# Side-chain swaps in an antibody against a glyoxalase-family protein

The binder covers a patch of a glyoxalase/bleomycin resistance protein/dioxygenase from Hyphomicrobiales, made up of a largely hydrophobic strand, the turn leading into it, and a neighbouring loop bearing an arginine.

Target sequence: MNDTAKTKTAAETERMRGLPSHSTVGTNDLETASSFYDKLLSVFGIGRVLVQPGRAVYYGHRTLEFGVIKPFDGQPATVGNGGMVAFEACSRAQVEEVHAAALALGGQDEGAPGPRGENGADPYCAYFRDPEGNKFLVYRAGPDEL

Starting antibody Fv: VH: EVQLEQSGAELMKPGASVKISCKATGYTYTSSYTEWIKQRPGHSLEWIGEIYLKDGKTYYNEKVKGKVTFTADASSNTAYMQLSSLTSEDSAVYYCARFVDDDYYWGQGTTLTVSS VL: DIELTQSPATLSVTPGDSVSLSCRASQSTFFDLHWYQQKSHESPRLLIKYAFFLQSGIPSRFSGSGSGTDFTLSINSVETEDFGVYFCQQPSSRALTFGGGTKLDIK

This is the structural model for those sequences.
Amino acid sequence: MNDTAKTKTAAETERMRGLPSHSTVGTNDLETASSFYDKLLSVFGIGRVLVQPGRAVYYGHRTLEFGVIKPFDGQPATVGNGGMVAFEACSRAQVEEVHAAALALGGQDEGAPGPRGENGADPYCAYFRDPEGNKFLVYRAGPDEL
Amino acid sequence: EVQLEQSGAELMKPGASVKISCKATGYTYTSSYTEWIKQRPGHSLEWIGEIYLKDGKTYYNEKVKGKVTFTADASSNTAYMQLSSLTSEDSAVYYCARFVDDDYYWGQGTTLTVSS
Amino acid sequence: DIELTQSPATLSVTPGDSVSLSCRASQSTFFDLHWYQQKSHESPRLLIKYAFFLQSGIPSRFSGSGSGTDFTLSINSVETEDFGVYFCQQPSSRALTFGGGTKLDIK
């Protein structure tokens, strides 16, 4: 009955249950870590959306999308081996910009920007670590530019 | 500290166009949206849309598409909203707002009166 | 669009009373819901972000609770400065939407 010209239903616009809403990494120095992420994430137009003094800083466009936190139990933060947080970029140039910014801000290179795959048309990826060793992927899987 | 200063009140005739400005002063990033909100007397707040100052990307409420145009001047940290083909339904207070650095800053509002 | 329905429309109280204001969303916003206060002739003022995080400078008598579709703003021991209109707003889905408001009046 009118599905050929259908408008998206409320269920189609609803946030799917079970998908991550945000990810966090741990830190032992919240002020220094948040200074790094303030600058890095500004490349995406992501800024602070919630600050819990002495505990956590959360980033996003309008909702919580990423956070840096001190562990709840008061023990030192550690890096989980095999853990990685991924950010999608709006262009290949933005992948390069974020990766370069991360290195300039004291991060570590874990894989220079470039296509990943046999045909060079596969996702354009760069990998880096923050100064405390947390691993990140920044990638572009869609058209080179919006 | 961060302040959003809007242009002054406007009295307009039906059919005219008007442009309302919203200038951010103090320490601000261009990495946030400027939101535009309408409030008719005695009514709730209605989201008109938003513009991202860094790249000028815009999103409009479908209810106002064709009525409203957003522009921005990143060098002066100023956003603009133009309303066209004014009617009495456009009489309202118009706010700009920006979510910056863990806080939500609102302009003082611009009162638009459309009177025949 | 996510419709936000506030109730009651008007709430008349005596200073010192404790009150609760309701906001219901037509679909889940998780905890992505903000509360604003607006006094006559003023811009809205953010009170609470993300259902329950109190903004800096807002008195501790204000609190928020709820998630999903049902949210509550509570005011313990209302003061005369608290009278005005309270709006809820969801920030997560375009079009961004506001509730119809609850007017808090002195009895």

Every structure here is modelled, and each gain, loss or tie is a computed estimate rather than a measurement. Binder residues are marked HC (heavy chain) or LC (light chain), and unmarked residues belong to the target. Numbering runs sequentially along each chain. Each design is compared with the reference, the best design so far.

## 1. LC D32L and LC P91S

This pair is predicted to be very harmful. In the starting design, LC D32 rests against T63 and the backbone of LC P91 hydrogen-bonds to R62. The variant cannot be placed reliably on the target, so its contacts are unknown. Losing a charge or loosening a proline-stiffened loop could each be responsible.

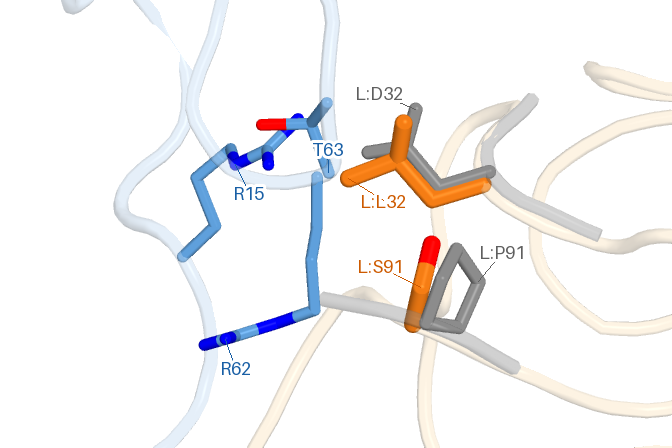
LC D32L and LC P91S near R15, R62 and T63, with the variant overlaid on the earlier pose, old side chains gray, new ones orange and target residues blue. Dashes in these pictures mark polar contacts in a single prediction; some don't hold up in repeat predictions, and the text doesn't count them.

## 2. LC L96V

The swap is predicted to be helpful, and this design becomes the reference. Valine packs against R62 in CDR-L3, as leucine did. LC P91 now also packs on R62, while LC R94 no longer holds its positive charge nearby. HC Y33 and HC E50 pick up H61, though HC S31 leaves G45. The shorter side chain may let the target loop settle more comfortably between the chains.

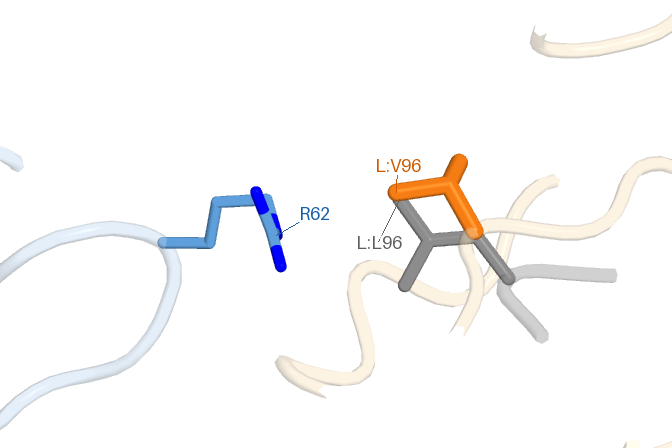
LC L96V beside target R62.

## 3. HC D102A and LC Y50I

Together these are predicted to be very helpful, and both join LC V96 in the new reference. HC D102 in CDR-H3 lay against L50 and V51. Alanine packs along R48, V49 and L50 and forms a backbone-to-backbone hydrogen bond with R48. LC I50 keeps only L64, giving up the tyrosine's contacts with V49, L50 and the R62 backbone.

Elsewhere, HC E35 gains a salt bridge to R62, and HC S31 meets S42 and the I46 backbone. Removing a charge from a hydrophobic strand plausibly helps, but neither swap can be credited alone.

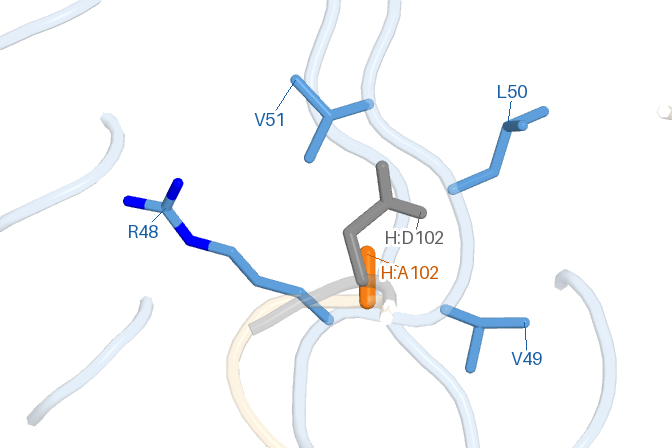
HC D102A along target R48, V49, L50 and V51.

## 4. HC Y29K and HC Y52S

Replacing both tyrosines is predicted to be very harmful. HC Y29 packed and hydrogen-bonded at helix residues D38 and S42, while HC Y52 covered S42 and G45 and bonded to the S42 backbone. Neither replacement holds a lasting contact. The HC D101 salt bridge to R48 also goes, along with contacts to I46 and L50, suggesting that the disturbance spreads to the strand.

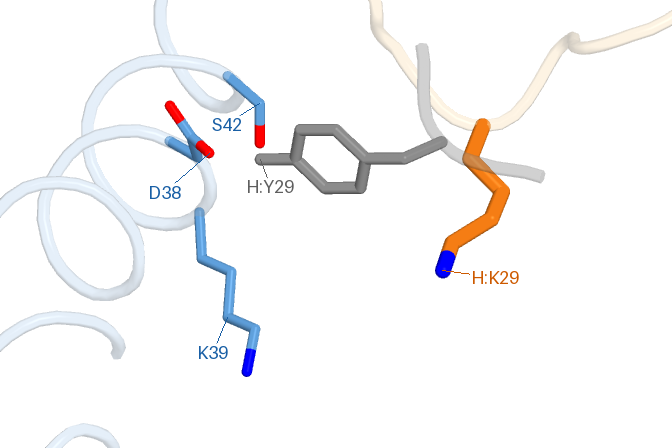
HC Y29K near target D38, K39 and S42.

## 5. LC P91V

Valine here is predicted to be harmless, with no gain, so the reference stays. It packs on R62 and T63, but the backbone hydrogen bonds from LC 91 and LC S92 to R62 disappear. New contacts with R15 and E145 may compensate. Proline itself appears dispensable in this background.

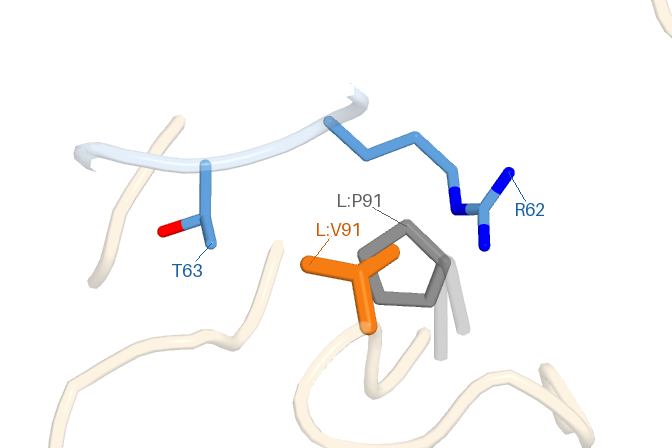
LC P91V beside target R62 and T63.

## 6. HC S32T and LC S93Q

The combination is predicted to be harmful. HC 32 only grazes the G45 region as either residue. LC Q93 trades the serine's backbone bond to R62 for a bond to the T13 backbone. LC S92 also releases R62, HC S31 loses its I46 bond, and LC R94 approaches R62. Repulsion between those arginines may contribute, though the swaps are not separated.

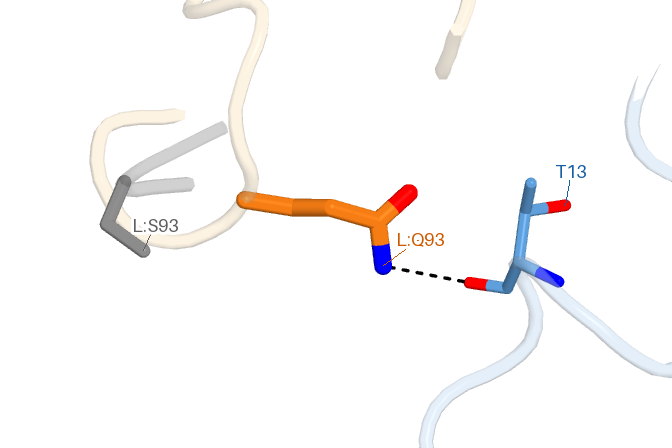
LC S93Q near target T13, with the old binder overlaid on the new pose.

## 7. HC Y33N and HC D101N

These two asparagines are predicted to be harmful. HC Y33 packed on G45 and H61, which the smaller amide only brushes. HC N101 lacks the charge for a salt bridge with R48. HC Y52 shifts from S42 to H61, and HC E50 loses its H61 hydrogen bond. Lost ring packing, lost charge pairing or both could explain the decline.

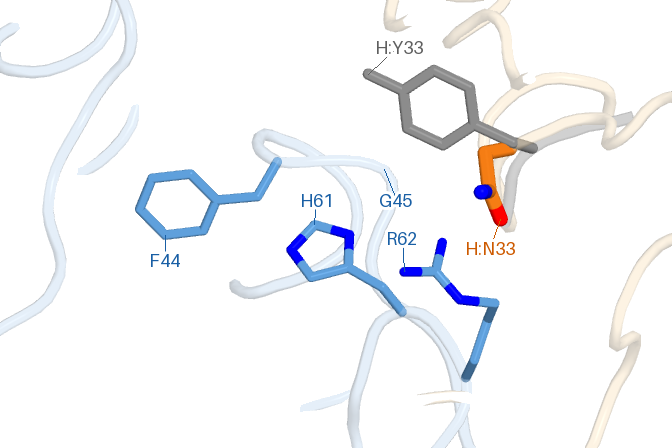
HC Y33N among target F44, G45, H61 and R62.

## 8. LC D32N

Neutralizing this CDR-L1 residue is predicted to be harmful. In the reference, LC D32 forms a salt bridge with R15 and packs on T63. Asparagine keeps T63 and bonds to the L64 backbone, but the bridge is gone. The HC D101 bridge to R48 and heavy-chain contacts with S42 and I46 also lapse. Since the two side chains have similar shapes, charge is probably what matters.

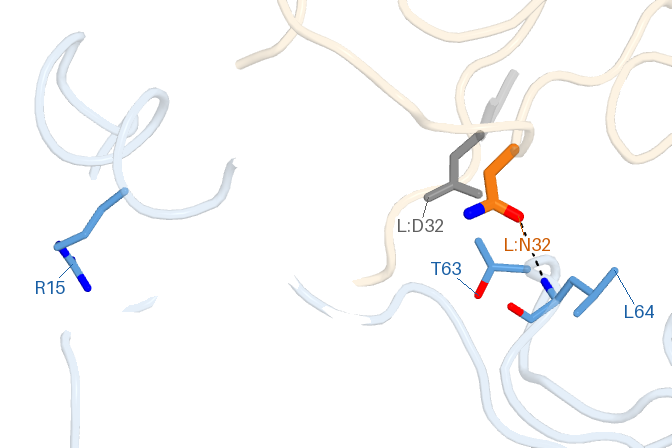
LC D32N with target R15, T63 and L64.

## 9. HC Y29H

Histidine is predicted to be harmless, and the reference is kept. It retains none of the tyrosine's packing or hydrogen bonds at D38 and S42, so these seem to add little. That casts suspicion on HC Y52S in design 4, although lysine at HC 29 could carry its own cost.

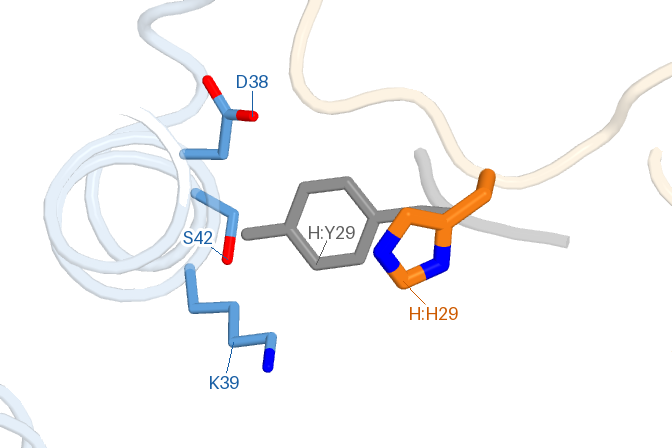
HC Y29H near target D38, K39 and S42.

## 10. LC S93K

This swap is predicted to be harmful. Lysine finds no stable partner, and the backbone bonds from LC 93 and LC S92 to R62 vanish. LC R94 bonds to H61 but again comes close to R62. Glutamine brought the same losses and the same pairing of like charges, suggesting that long side chains here unsettle CDR-L3.

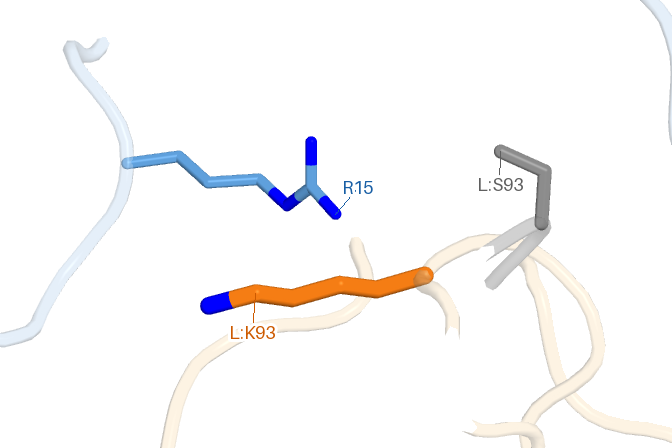
LC S93K near target R15, with the old binder overlaid on the new pose.

## 11. HC A102E and LC F30H

The pair is predicted to be harmful. HC E102 keeps the backbone bond to R48, but its packing shifts toward V51, whose backbone it also bonds. LC H30 loses the phenylalanine's contact with S21. The HC D101 salt bridge breaks, and HC Y52 slides off S42 toward V43, F44 and G45. A cost for acid beside the hydrophobic strand would fit design 3, but both designs include a second swap.

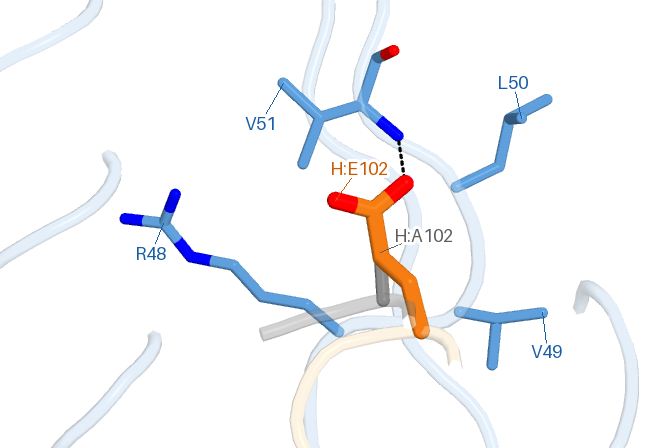
HC A102E along target R48, V49, L50 and V51.

## 12. HC S31L

Leucine is predicted to be harmless, leaving the reference in place. HC S31 packed on S42 and made backbone bonds with I46 and G47, whereas leucine only skims this stretch. The contacts do not explain the tie, but it argues against blaming earlier declines on the I46 bond alone.

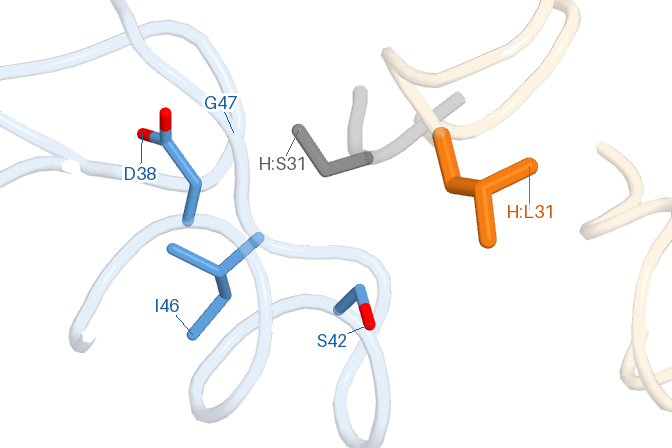
HC S31L near target D38, S42, I46 and G47.

## 13. LC S28L

The prediction is again harmless, and the swap is not kept. Serine had no persistent contact, while leucine lies against R15 and R17. Extra hydrophobic packing at this charged edge apparently earns little.

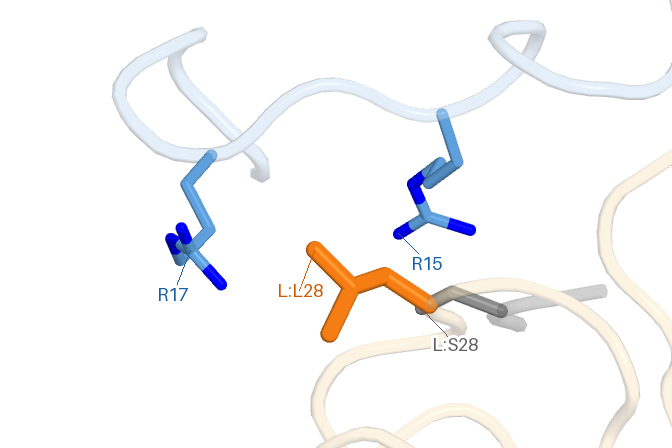
LC S28L beside target R15 and R17.

## 14. HC Y29H and LC Q27S

Both together are predicted to be harmless, so the reference holds. HC H29 again lets go of D38 and S42, and LC S27 drops the glutamine's faint contact with E14. Both positions look peripheral.

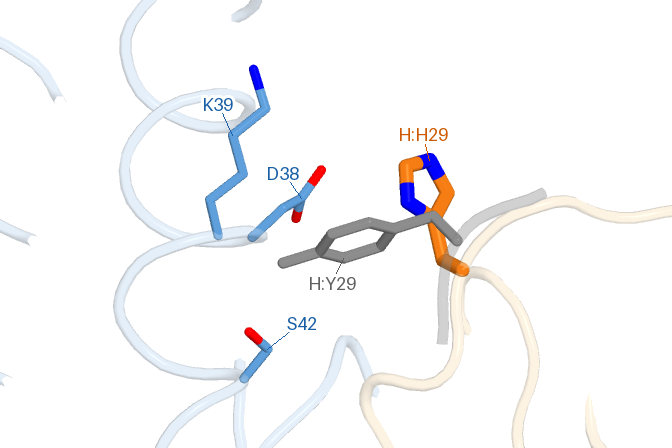
HC Y29H shown with target D38, K39 and S42.

## 15. LC S92R

Arginine is predicted to be harmless here and is not carried forward. The serine's backbone bond to R62 gives way to packing on T63 and a bond to the L64 backbone. Unlike lysine at LC 93, this long cation finds partners, which may be why it is tolerated.

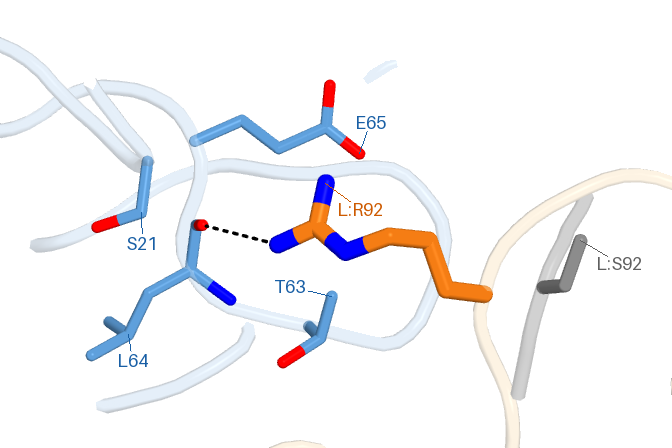
LC S92R among target S21, T63, L64 and E65.

## 16. HC Y29F and HC K57R

This pair is predicted to be harmful. HC F29 loses the D38 and S42 contacts, but histidine did so without penalty. HC R57 keeps the lysine's packing on C90, while its hydrogen bond to the L146 backbone becomes packing only. HC Y52 also stops packing on S42. The CDR-H2 changes are a plausible cause, though neither swap is tested alone.

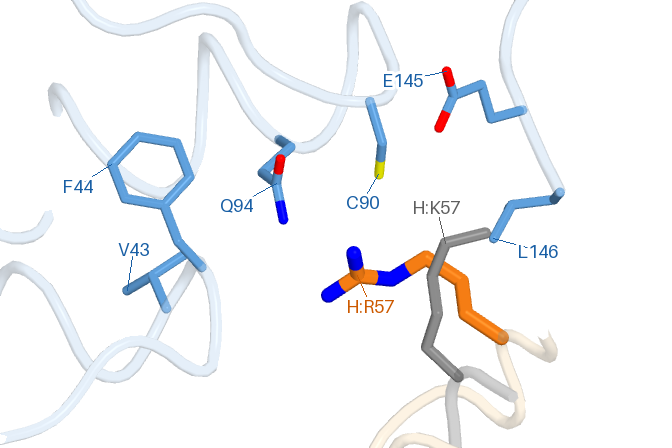
HC K57R near target V43, F44, C90, Q94, E145 and L146.

## What the target wants

The best overall is design 3, carrying LC L96V, HC D102A and LC Y50I. It is predicted to be much better than the start, with moderate confidence in its modelled interface.

Final sequence: VH: EVQLEQSGAELMKPGASVKISCKATGYTYTSSYTEWIKQRPGHSLEWIGEIYLKDGKTYYNEKVKGKVTFTADASSNTAYMQLSSLTSEDSAVYYCARFVDADYYWGQGTTLTVSS VL: DIELTQSPATLSVTPGDSVSLSCRASQSTFFDLHWYQQKSHESPRLLIKIAFFLQSGIPSRFSGSGSGTDFTLSINSVETEDFGVYFCQQPSSRAVTFGGGTKLDIK

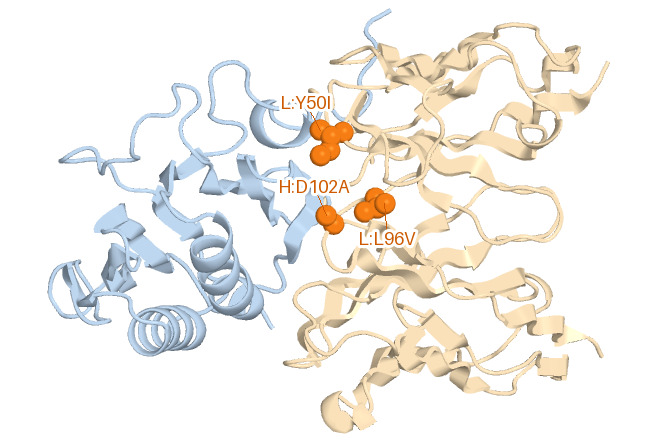
The final complex, with the target pale blue, the binder pale orange and the side chains changed from the start as orange spheres.

The predictions favor acidic partners for the target's arginines: HC E35 and HC E50 for R62, HC D101 for R48, and LC D32 for R15. Only the last is tested by a single swap. Around R62, they prefer compact valine at LC 96 and serine at LC 93. Along V49, L50 and L64, they favor the nonpolar pairing of HC A102 and LC I50, beside HC F99 and LC F53.

Tyrosines at HC 33 and HC 52 cover H61, G45 and S42, and appear worth keeping along with HC K57, though this evidence comes from paired swaps. HC 29, HC 31, LC 27, LC 28, LC 91 and LC 92 tolerate some changes without gain. The predictions discourage neutralizing the salt bridges, lengthening LC 93, crowding R62 with positive charge, and, more tentatively, placing an acid at HC 102.